# Antibody design review: Sphingomonas thymidylate synthase

The target was thymidylate synthase from an unclassified Sphingomonas.

Target sequence: MAKRTIKAVTSPTSPIYRRQPNVLSAVVNDELVMMSVQTGRYFNLNMVGAHIWRLLDSPQSLDAMVAILTETYDAPEAAIRAEVLAFLTRLERQDMVSSIGDDAG

Starting antibody Fv, numbered sequentially along each chain: VH: EVQLVQSGAEVKKPGASVKVSCKASGYTFTRSIMYWVRQAPGQGLEWIGEIHIYYDVKNFNEKFKSRATLTVDTSTSTAYLELSSLRSEDTAVYYCARGNNMDYWGQGTLVTVSS VL: DIQMTQSPSSLSASVGDRVTITCKASQNVFDDVAWFQQKPGKAPKGLIRSASILMSGVPSRFSGSGSGTDFTLTISSLQPEDFATYYCQQLLDNPLTFGQGTKVEIK

This is the structural model for those sequences.
Amino acid sequence: MAKRTIKAVTSPTSPIYRRQPNVLSAVVNDELVMMSVQTGRYFNLNMVGAHIWRLLDSPQSLDAMVAILTETYDAPEAAIRAEVLAFLTRLERQDMVSSIGDDAG
Amino acid sequence: EVQLVQSGAEVKKPGASVKVSCKASGYTFTRSIMYWVRQAPGQGLEWIGEIHIYYDVKNFNEKFKSRATLTVDTSTSTAYLELSSLRSEDTAVYYCARGNNMDYWGQGTLVTVSS
Amino acid sequence: DIQMTQSPSSLSASVGDRVTITCKASQNVFDDVAWFQQKPGKAPKGLIRSASILMSGVPSRFSGSGSGTDFTLTISSLQPEDFATYYCQQLLDNPLTFGQGTKVEIK
Repeated sequence: MAKRTIKAVTSPTSPIYRRQPNVLSAVVNDELVMMSVQTGRYFNLNMVGAHIWRLLDSPQSLDAMVAILTETYDAPEAAIRAEVLAFLTRLERQDMVSSIGDDAG
Repeated sequence: EVQLVQSGAEVKKPGASVKVSCKASGYTFTRSIMYWVRQAPGQGLEWIGEIHIYYDVKNFNEKFKSRATLTVDTSTSTAYLELSSLRSEDTAVYYCARGNNMDYWGQGTLVTVSS
Repeated sequence: DIQMTQSPSSLSASVGDRVTITCKASQNVFDDVAWFQQKPGKAPKGLIRSASILMSGVPSRFSGSGSGTDFTLTISSLQPEDFATYYCQQLLDNPLTFGQGTKVEIK
């Protein structure tokens, strides 16, 4: 059995996204509103963003979320992937999600 | 410590291409966004584009999309910006920057385009 | 495109002064704003993320505030090493855009 060298033995090959703790959410005027308890910042989600947030009720890879969303929305997989990644990046900037497997945080 | 070390200054003629390198160290290269930003002499900062390295997903400022190419070499932890069809107005210092909020920047690469 | 407009374009101040720089976005950017410092001949350095959160290693005399369209960078007690140009940036939407810069000169 060939042994492979991995850059970090504690990191998976695919990033896993998870909600950060202390993020509150509620529906206000048919929109999902999130608030970071740490920063007090608010973030409103459209329907697709709210769907992604619900998928993050458990840790998820990008590929897993895209697979689910491709079954729901009539759009090319590449377009869905790009939009989900952009949304997750925005949530990471707001400290509302993180990706597991990067020790630098 | 996080470091971004860029290639040296370049002098090009109009119509040529330039390829600027950015070698990263001190963090997990593939798990961080790499941005490219330029600054013309005496001017402000202008975002060119970004690459999400693990997924190989690229986003461009539309102004540069037809002429800019973003690539990486994960074996050397090096990102590249190639800009083609150079014009005199492309004379600028080109920077790489990493992380969701551009928290670390390379030293810059001066590209001079002149006849 | 979201335009970021800084004021003033430049200012002169003495060591110890409180300095305030403003940045106005042409549309709501929530708190997706960062601030950078650039000294002559050097790369920019990150100061503030998410409108108000200090980046690692930044002195506590720097602070950021604001949300929506109006943002402020404050230096509570100007030091000689704070001579630089300061830029705001929105990170909400493509193209990511910077303010035109504010040059701070020490008297």

All structures and outcomes here were predicted by a model, and although plausible, none was verified by experiment.

## Round 1: T30N/F30N

The first replacements were heavy-chain T30N and light-chain F30N. Neither original residue had steady contact with the target.

The pair was predicted to be beneficial and was kept. Heavy-chain N30 rested against target T10 and hydrogen-bonded to the S11 backbone. Nearby, heavy-chain S25 and T28 met target K7 and T10, and heavy-chain Y27 paired backbones with target V9. Light-chain N30 found no lasting partner. The gain probably came from securing the target's N-terminal loop, although neither replacement was tested alone.

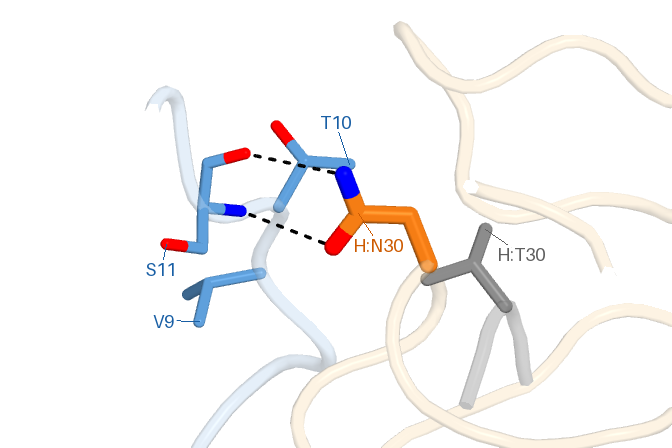
Heavy-chain T30N beside target V9, T10 and S11, with the old side chain gray, the new one orange and target residues blue. Each close-up shows one of several predicted models, with close polar atoms joined by dashes; the description keeps to bonds found in a majority of the models.

## Round 2: I53M/L92M

Light-chain I53 and L92 both became methionine. I53 had grazed target T39, R41 and D95, and L92 had grazed target R90.

The predicted effect was neutral, and neither was retained. M53 only brushed target D95, M92 only brushed target R90, and heavy-chain Y27 lost its backbone bond to target V9. Exchanging hydrophobic side chains at these marginal contacts apparently offered little.

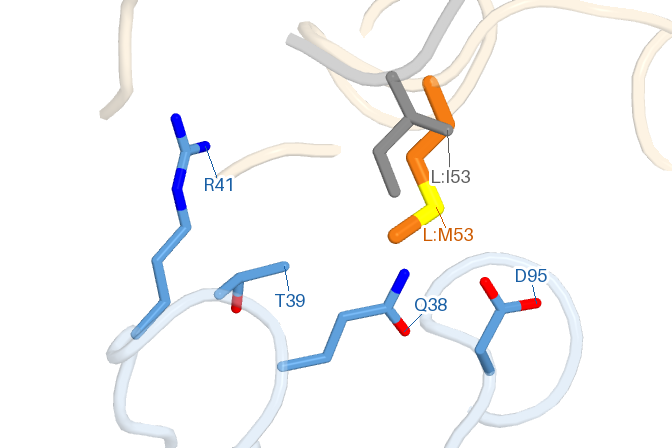
Light-chain I53M with target Q38, T39, R41 and D95.

## Round 3: D31S

Serine replaced light-chain D31, which had lain against target R41 in a salt bridge.

This variant was predicted to bind more tightly and became the best design so far. S31 stayed against target R41, and its backbone hydrogen-bonded to target Q94. An exposed salt bridge often does little more than repay the cost of removing water from its charges, which may explain why this one was dispensable.

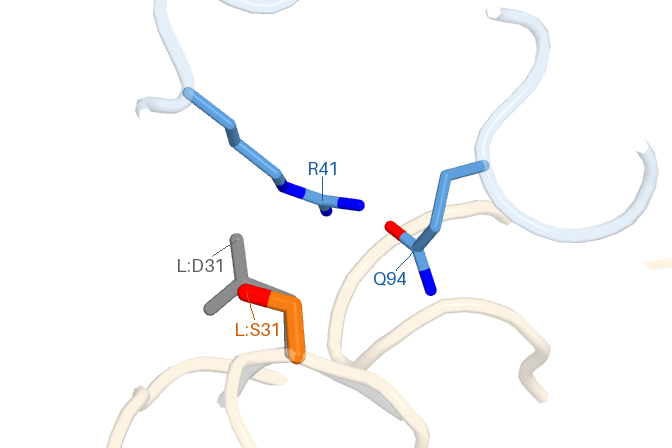
Light-chain D31S with target R41 and Q94.

## Round 4: Y55H/N100L/N94Y

Heavy-chain Y55H/N100L was combined with light-chain N94Y. Y55 had contacted target P15, L62 and L85 and hydrogen-bonded to S14. N100 had made a backbone hydrogen bond to target R93, while N94 had no steady contact.

The combination was predicted to be beneficial, and all three were carried forward. Heavy-chain H55 kept the nonpolar contacts but hydrogen-bonded to target Y17 instead. Heavy-chain L100 retained the backbone bond and settled against target E92 and R93, while light-chain Y94 skimmed target A86. Heavy-chain T28 lost contact with target D102. A better-placed ring and extra burial by leucine could both have helped, but their contributions were not separated.

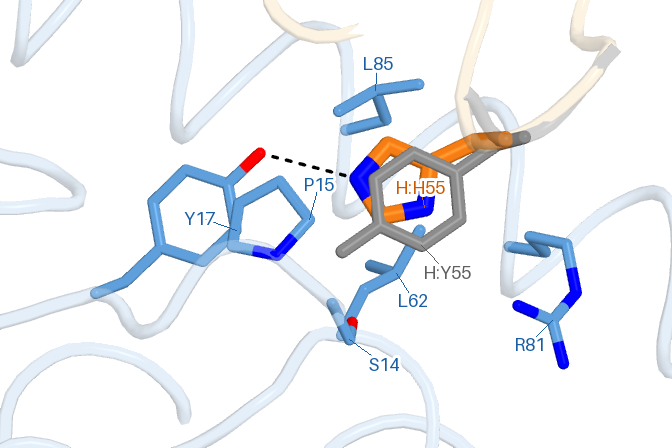
Heavy-chain Y55H among target S14, P15, Y17, L62 and L85.

## Round 5: H55D

Aspartate replaced heavy-chain H55, which had touched target P15, L62 and L85 and hydrogen-bonded to Y17.

The replacement was predicted to be strongly deleterious and was dropped. The antibody could not be placed reliably, so no new contacts could be read. A short, charged side chain was probably a poor substitute for a ring in these largely nonpolar surroundings.

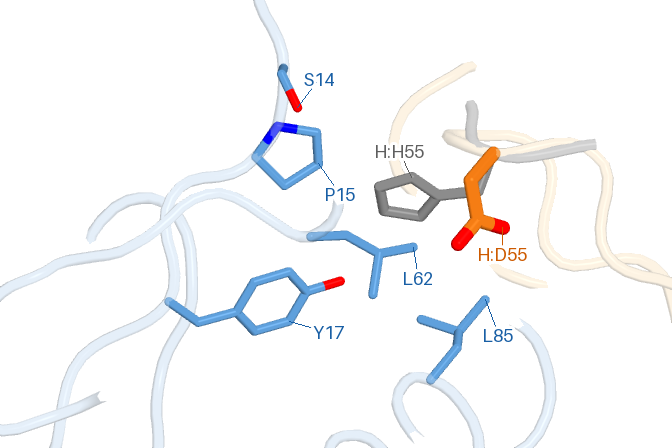
Heavy-chain H55D laid onto the earlier design's pose, with target P15, Y17, L62 and L85.

## Round 6: H52R/H55Y

In the heavy chain, H52 became arginine and H55 returned to tyrosine. H52 had rested on target L85 and T89, and H55 had contacted target P15, Y17, L62 and L85.

Much weaker binding was predicted, so both histidines stayed. R52 touched target L85, hydrogen-bonded to T89 and formed a salt bridge with E92. Y55 kept the nonpolar contacts without the bond to target Y17. Heavy-chain N30 and R31 lost hydrogen bonds to target S11 and T13, and together these losses may have outweighed the new bonds.

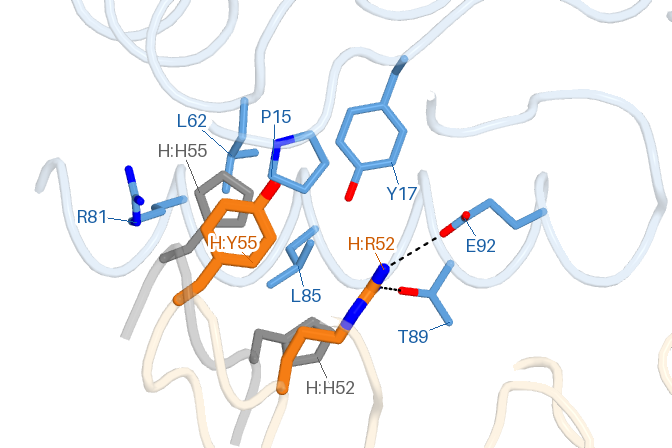
Heavy-chain H52R/H55Y with target P15, Y17, L85, T89 and E92.

## Round 7: S50W

Light-chain S50, which had hydrogen-bonded to the backbone of target R93, became tryptophan.

The variant was predicted to bind more weakly and was set aside. W50 lay against target R93 and Q94 without that bond. Light-chain D32 traded its hydrogen bond to target Q94 for a salt bridge with R93, and heavy-chain L100 no longer nestled against target R93. Despite added contacts elsewhere, the large ring seemed to disturb a closely fitted polar site.

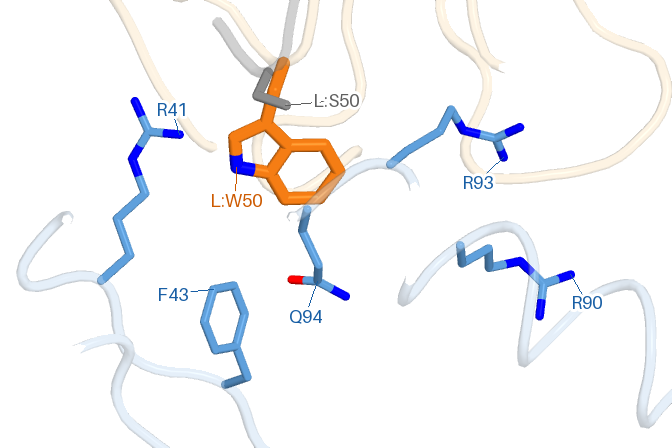
Light-chain S50W near target R41, F43, R93 and Q94.

## Round 8: V57T

Threonine replaced heavy-chain V57, which had sat against R81, A82 and L85 on a target helix.

This was predicted to be deleterious, and valine remained. T57 touched only target L85, and heavy-chain R31 eased away from target S11. Because the two side chains are similar in size and shape, the likely cause was a hydroxyl placed where a methyl group had made nonpolar contact.

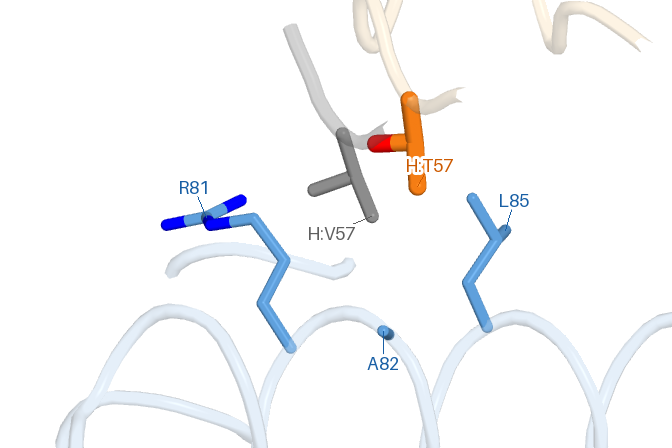
Heavy-chain V57T with target R81, A82 and L85.

## Round 9: Y54S/N101Y

Both replacements were in the heavy chain. Y54 had covered target T13, S14 and P15 and hydrogen-bonded to the S14 backbone, whereas N101 had only grazed target R93.

Binding was predicted to weaken, and the pair was discarded. S54 scarcely reached target P15, although Y101 made fuller contact with target R93. The pose shifted, and heavy-chain N30 and R31 lost bonds to the target's N-terminal loop. Removing the Y54 ring was a plausible cause, but N101Y could have contributed.

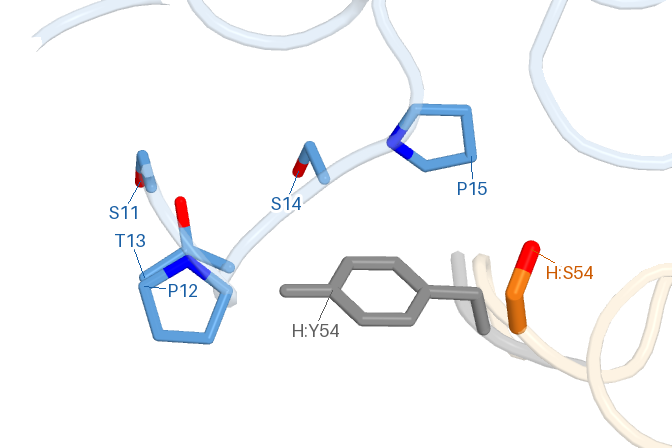
Heavy-chain Y54S along target S11 to P15.

## Round 10: H52R

Heavy-chain H52, in contact with target L85 and T89, again became arginine, this time alone.

The prediction was deleterious, so histidine was retained. R52 again bonded to target T89 and E92, but the pose shifted and heavy-chain N30 and R31 lost contacts with target S11. Accommodating the longer side chain probably pulled the antibody off that loop. The larger penalty in round 6 suggested that histidine was also preferable to tyrosine at heavy-chain 55, at least alongside R52.

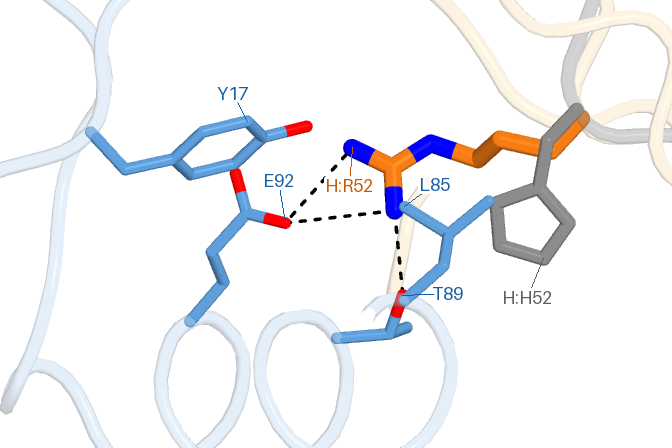
Heavy-chain H52R with target Y17, L85, T89 and E92.

## Round 11: S52T

Light-chain S52, which had no steady target contact in the best design so far, became threonine.

Predicted binding was essentially unchanged, and serine stayed. T52 made only glancing contact with target R41, so the added methyl group probably had little to engage or obstruct.

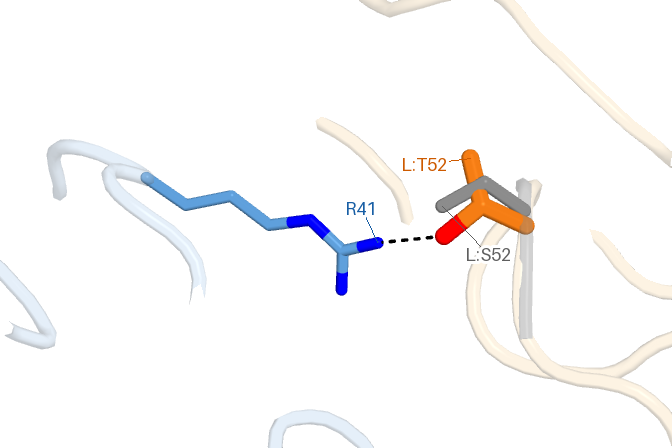
Light-chain S52T beside target R41.

## Round 12: H55D/S50I/L96Q

Heavy-chain H55D accompanied light-chain S50I/L96Q. H55 had contacted target P15, Y17, L62 and L85, S50 had hydrogen-bonded to the target R93 backbone, and L96 had brushed that same arginine.

The variant was predicted to bind far more weakly and was rejected. No dependable arrangement of the complex emerged. H55D alone had done the same in round 5 and could account for this result, leaving the light-chain effects unknown.

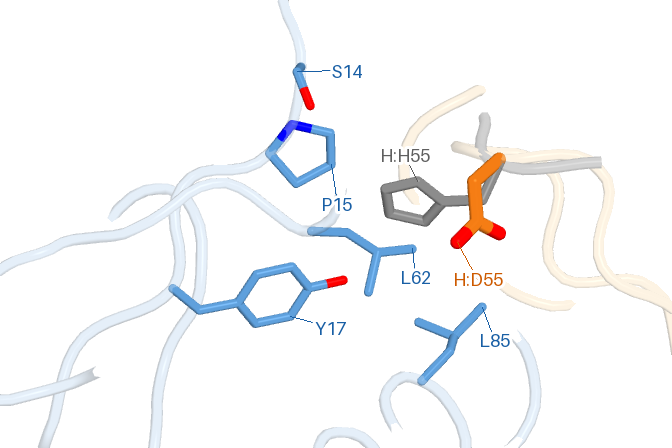
Heavy-chain H55D from this variant, laid onto the earlier design's pose near target P15, Y17, L62 and L85.

## Round 13: D32A

Alanine replaced light-chain D32, which had lain against target Q94 and hydrogen-bonded to it.

A strongly deleterious effect was predicted, and aspartate was kept. The pose shifted, bringing A32 against target R93. Light-chain N30 took over bonding to target Q94, and heavy-chain E50 formed a salt bridge with target R93. However, heavy-chain N30 and R31 lost contacts with target S11, and R31 also left target P15. D32 therefore appeared to help orient the whole antibody.

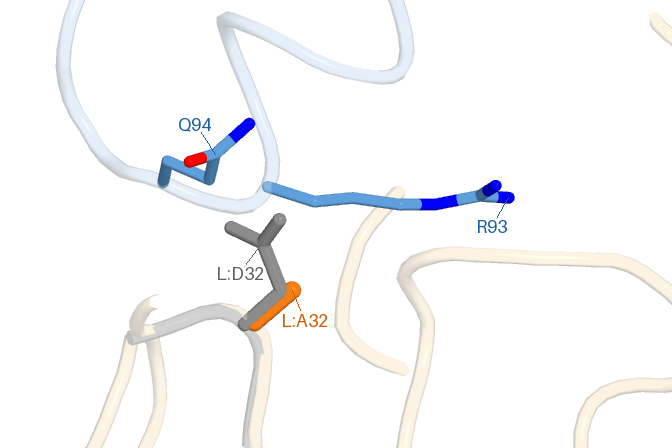
Light-chain D32A with target R93 and Q94, the old binder laid onto the new pose.

## Round 14: I33M/L91F

Heavy-chain I33M was paired with light-chain L91F. I33 had skimmed target T89, while L91 had rested on target R93 and bonded to it through its own backbone.

The pair was predicted to be deleterious and was not adopted. M33 had no steady contact, and F91 touched target R93 without the hydrogen bond. Heavy-chain H52 and L100 lost packing against target T89 and R93, respectively. Either new shape might have loosened the fit along this helix.

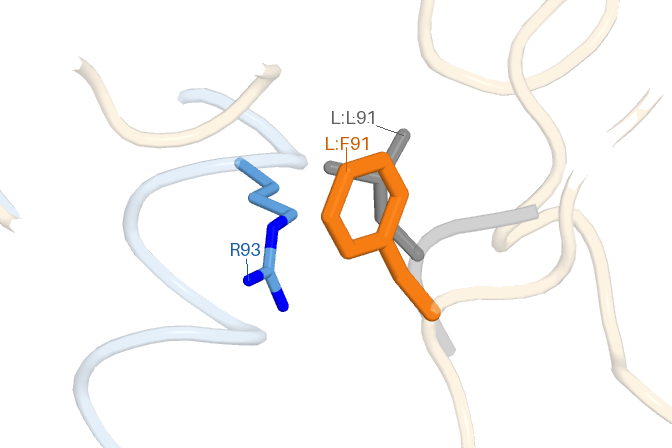
Light-chain L91F beside target R93.

## Round 15: Y27K/S31F

Heavy-chain Y27, whose backbone had bonded to that of target V9, became lysine. Light-chain S31, by then only lightly touching target Q94, became phenylalanine.

The combination was predicted to be neutral, leaving the best design so far in place. In a shifted pose, F31 met target R41 and F43, and light-chain S50 switched its hydrogen bonding from target R93 to R41 and Q94. K27 had no steady partner, and heavy-chain N30 and R31 lost contacts with target S11. Light-chain gains may have offset heavy-chain losses.

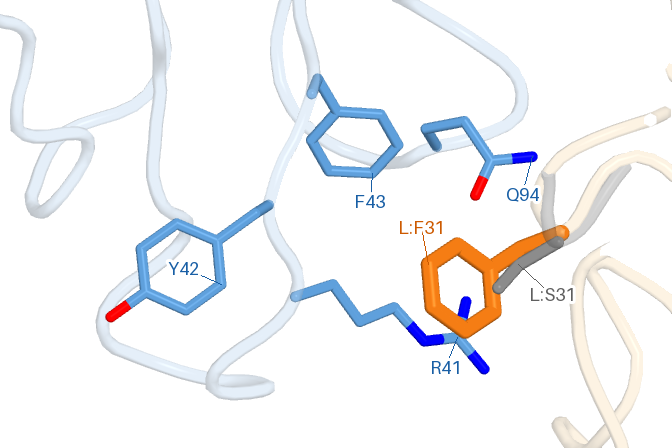
Light-chain S31F with target R41, Y42, F43 and Q94.

## Round 16: L96Y

Tyrosine replaced light-chain L96, which had just reached target R93.

The variant was predicted to bind about as tightly and was not carried forward. Y96 lay against target R93 and hydrogen-bonded to it. The contacts did not explain why this brought no gain.

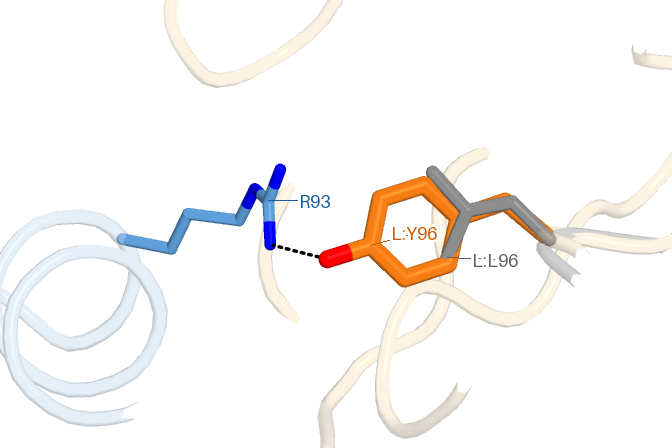
Light-chain L96Y beside target R93.

## The overall best design

The best design came from round 4 and carried heavy-chain T30N/Y55H/N100L and light-chain F30N/D31S/N94Y. It was predicted to bind much more tightly than the starting antibody, with a confidently modelled interface.

Final sequence: VH: EVQLVQSGAEVKKPGASVKVSCKASGYTFNRSIMYWVRQAPGQGLEWIGEIHIYHDVKNFNEKFKSRATLTVDTSTSTAYLELSSLRSEDTAVYYCARGLNMDYWGQGTLVTVSS VL: DIQMTQSPSSLSASVGDRVTITCKASQNVNSDVAWFQQKPGKAPKGLIRSASILMSGVPSRFSGSGSGTDFTLTISSLQPEDFATYYCQQLLDYPLTFGQGTKVEIK

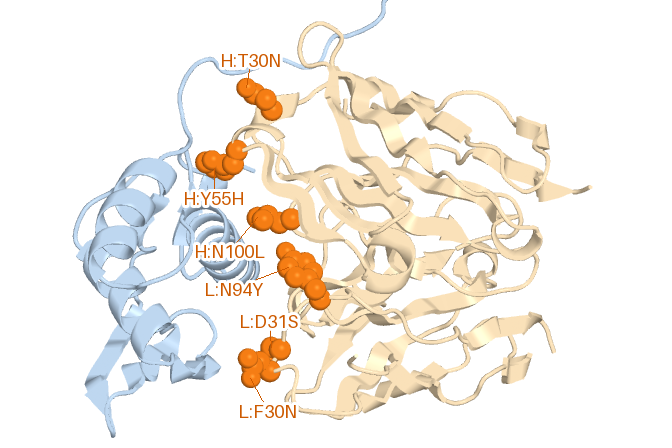
The final complex, with the target pale blue, the binder pale orange and side chains that differ from the start as orange spheres.

## What this target wants from a binder

The predictions favored holding the target's N-terminal loop and its R81 to Q94 helical stretch together. Along the loop, they favored backbone pairing of heavy-chain Y27 and F29 with target V9, hydrogen-bonding side chains at heavy-chain N30 and R31, and probably an aromatic ring at heavy-chain Y54.

Around target L85, the preferred heavy-chain residues were a compact histidine at 52, a hydrogen-bonding ring such as histidine at 55, and nonpolar valine at 57. Around target R93 to D95, the favored design used light-chain D32 and small S50 for hydrogen bonds, light-chain R49 for a salt bridge, and leucines at light-chain 91 and heavy-chain 100 against target R93.

The predictions disfavored arginine at heavy-chain 52, aspartate at 55 and threonine at 57, as well as alanine at light-chain 32 and tryptophan at 50. Modest changes at light-chain 52, 53 and 92 made little difference. Above all, new salt bridges did not improve predicted binding when they came with a looser hold on the target's N-terminal loop.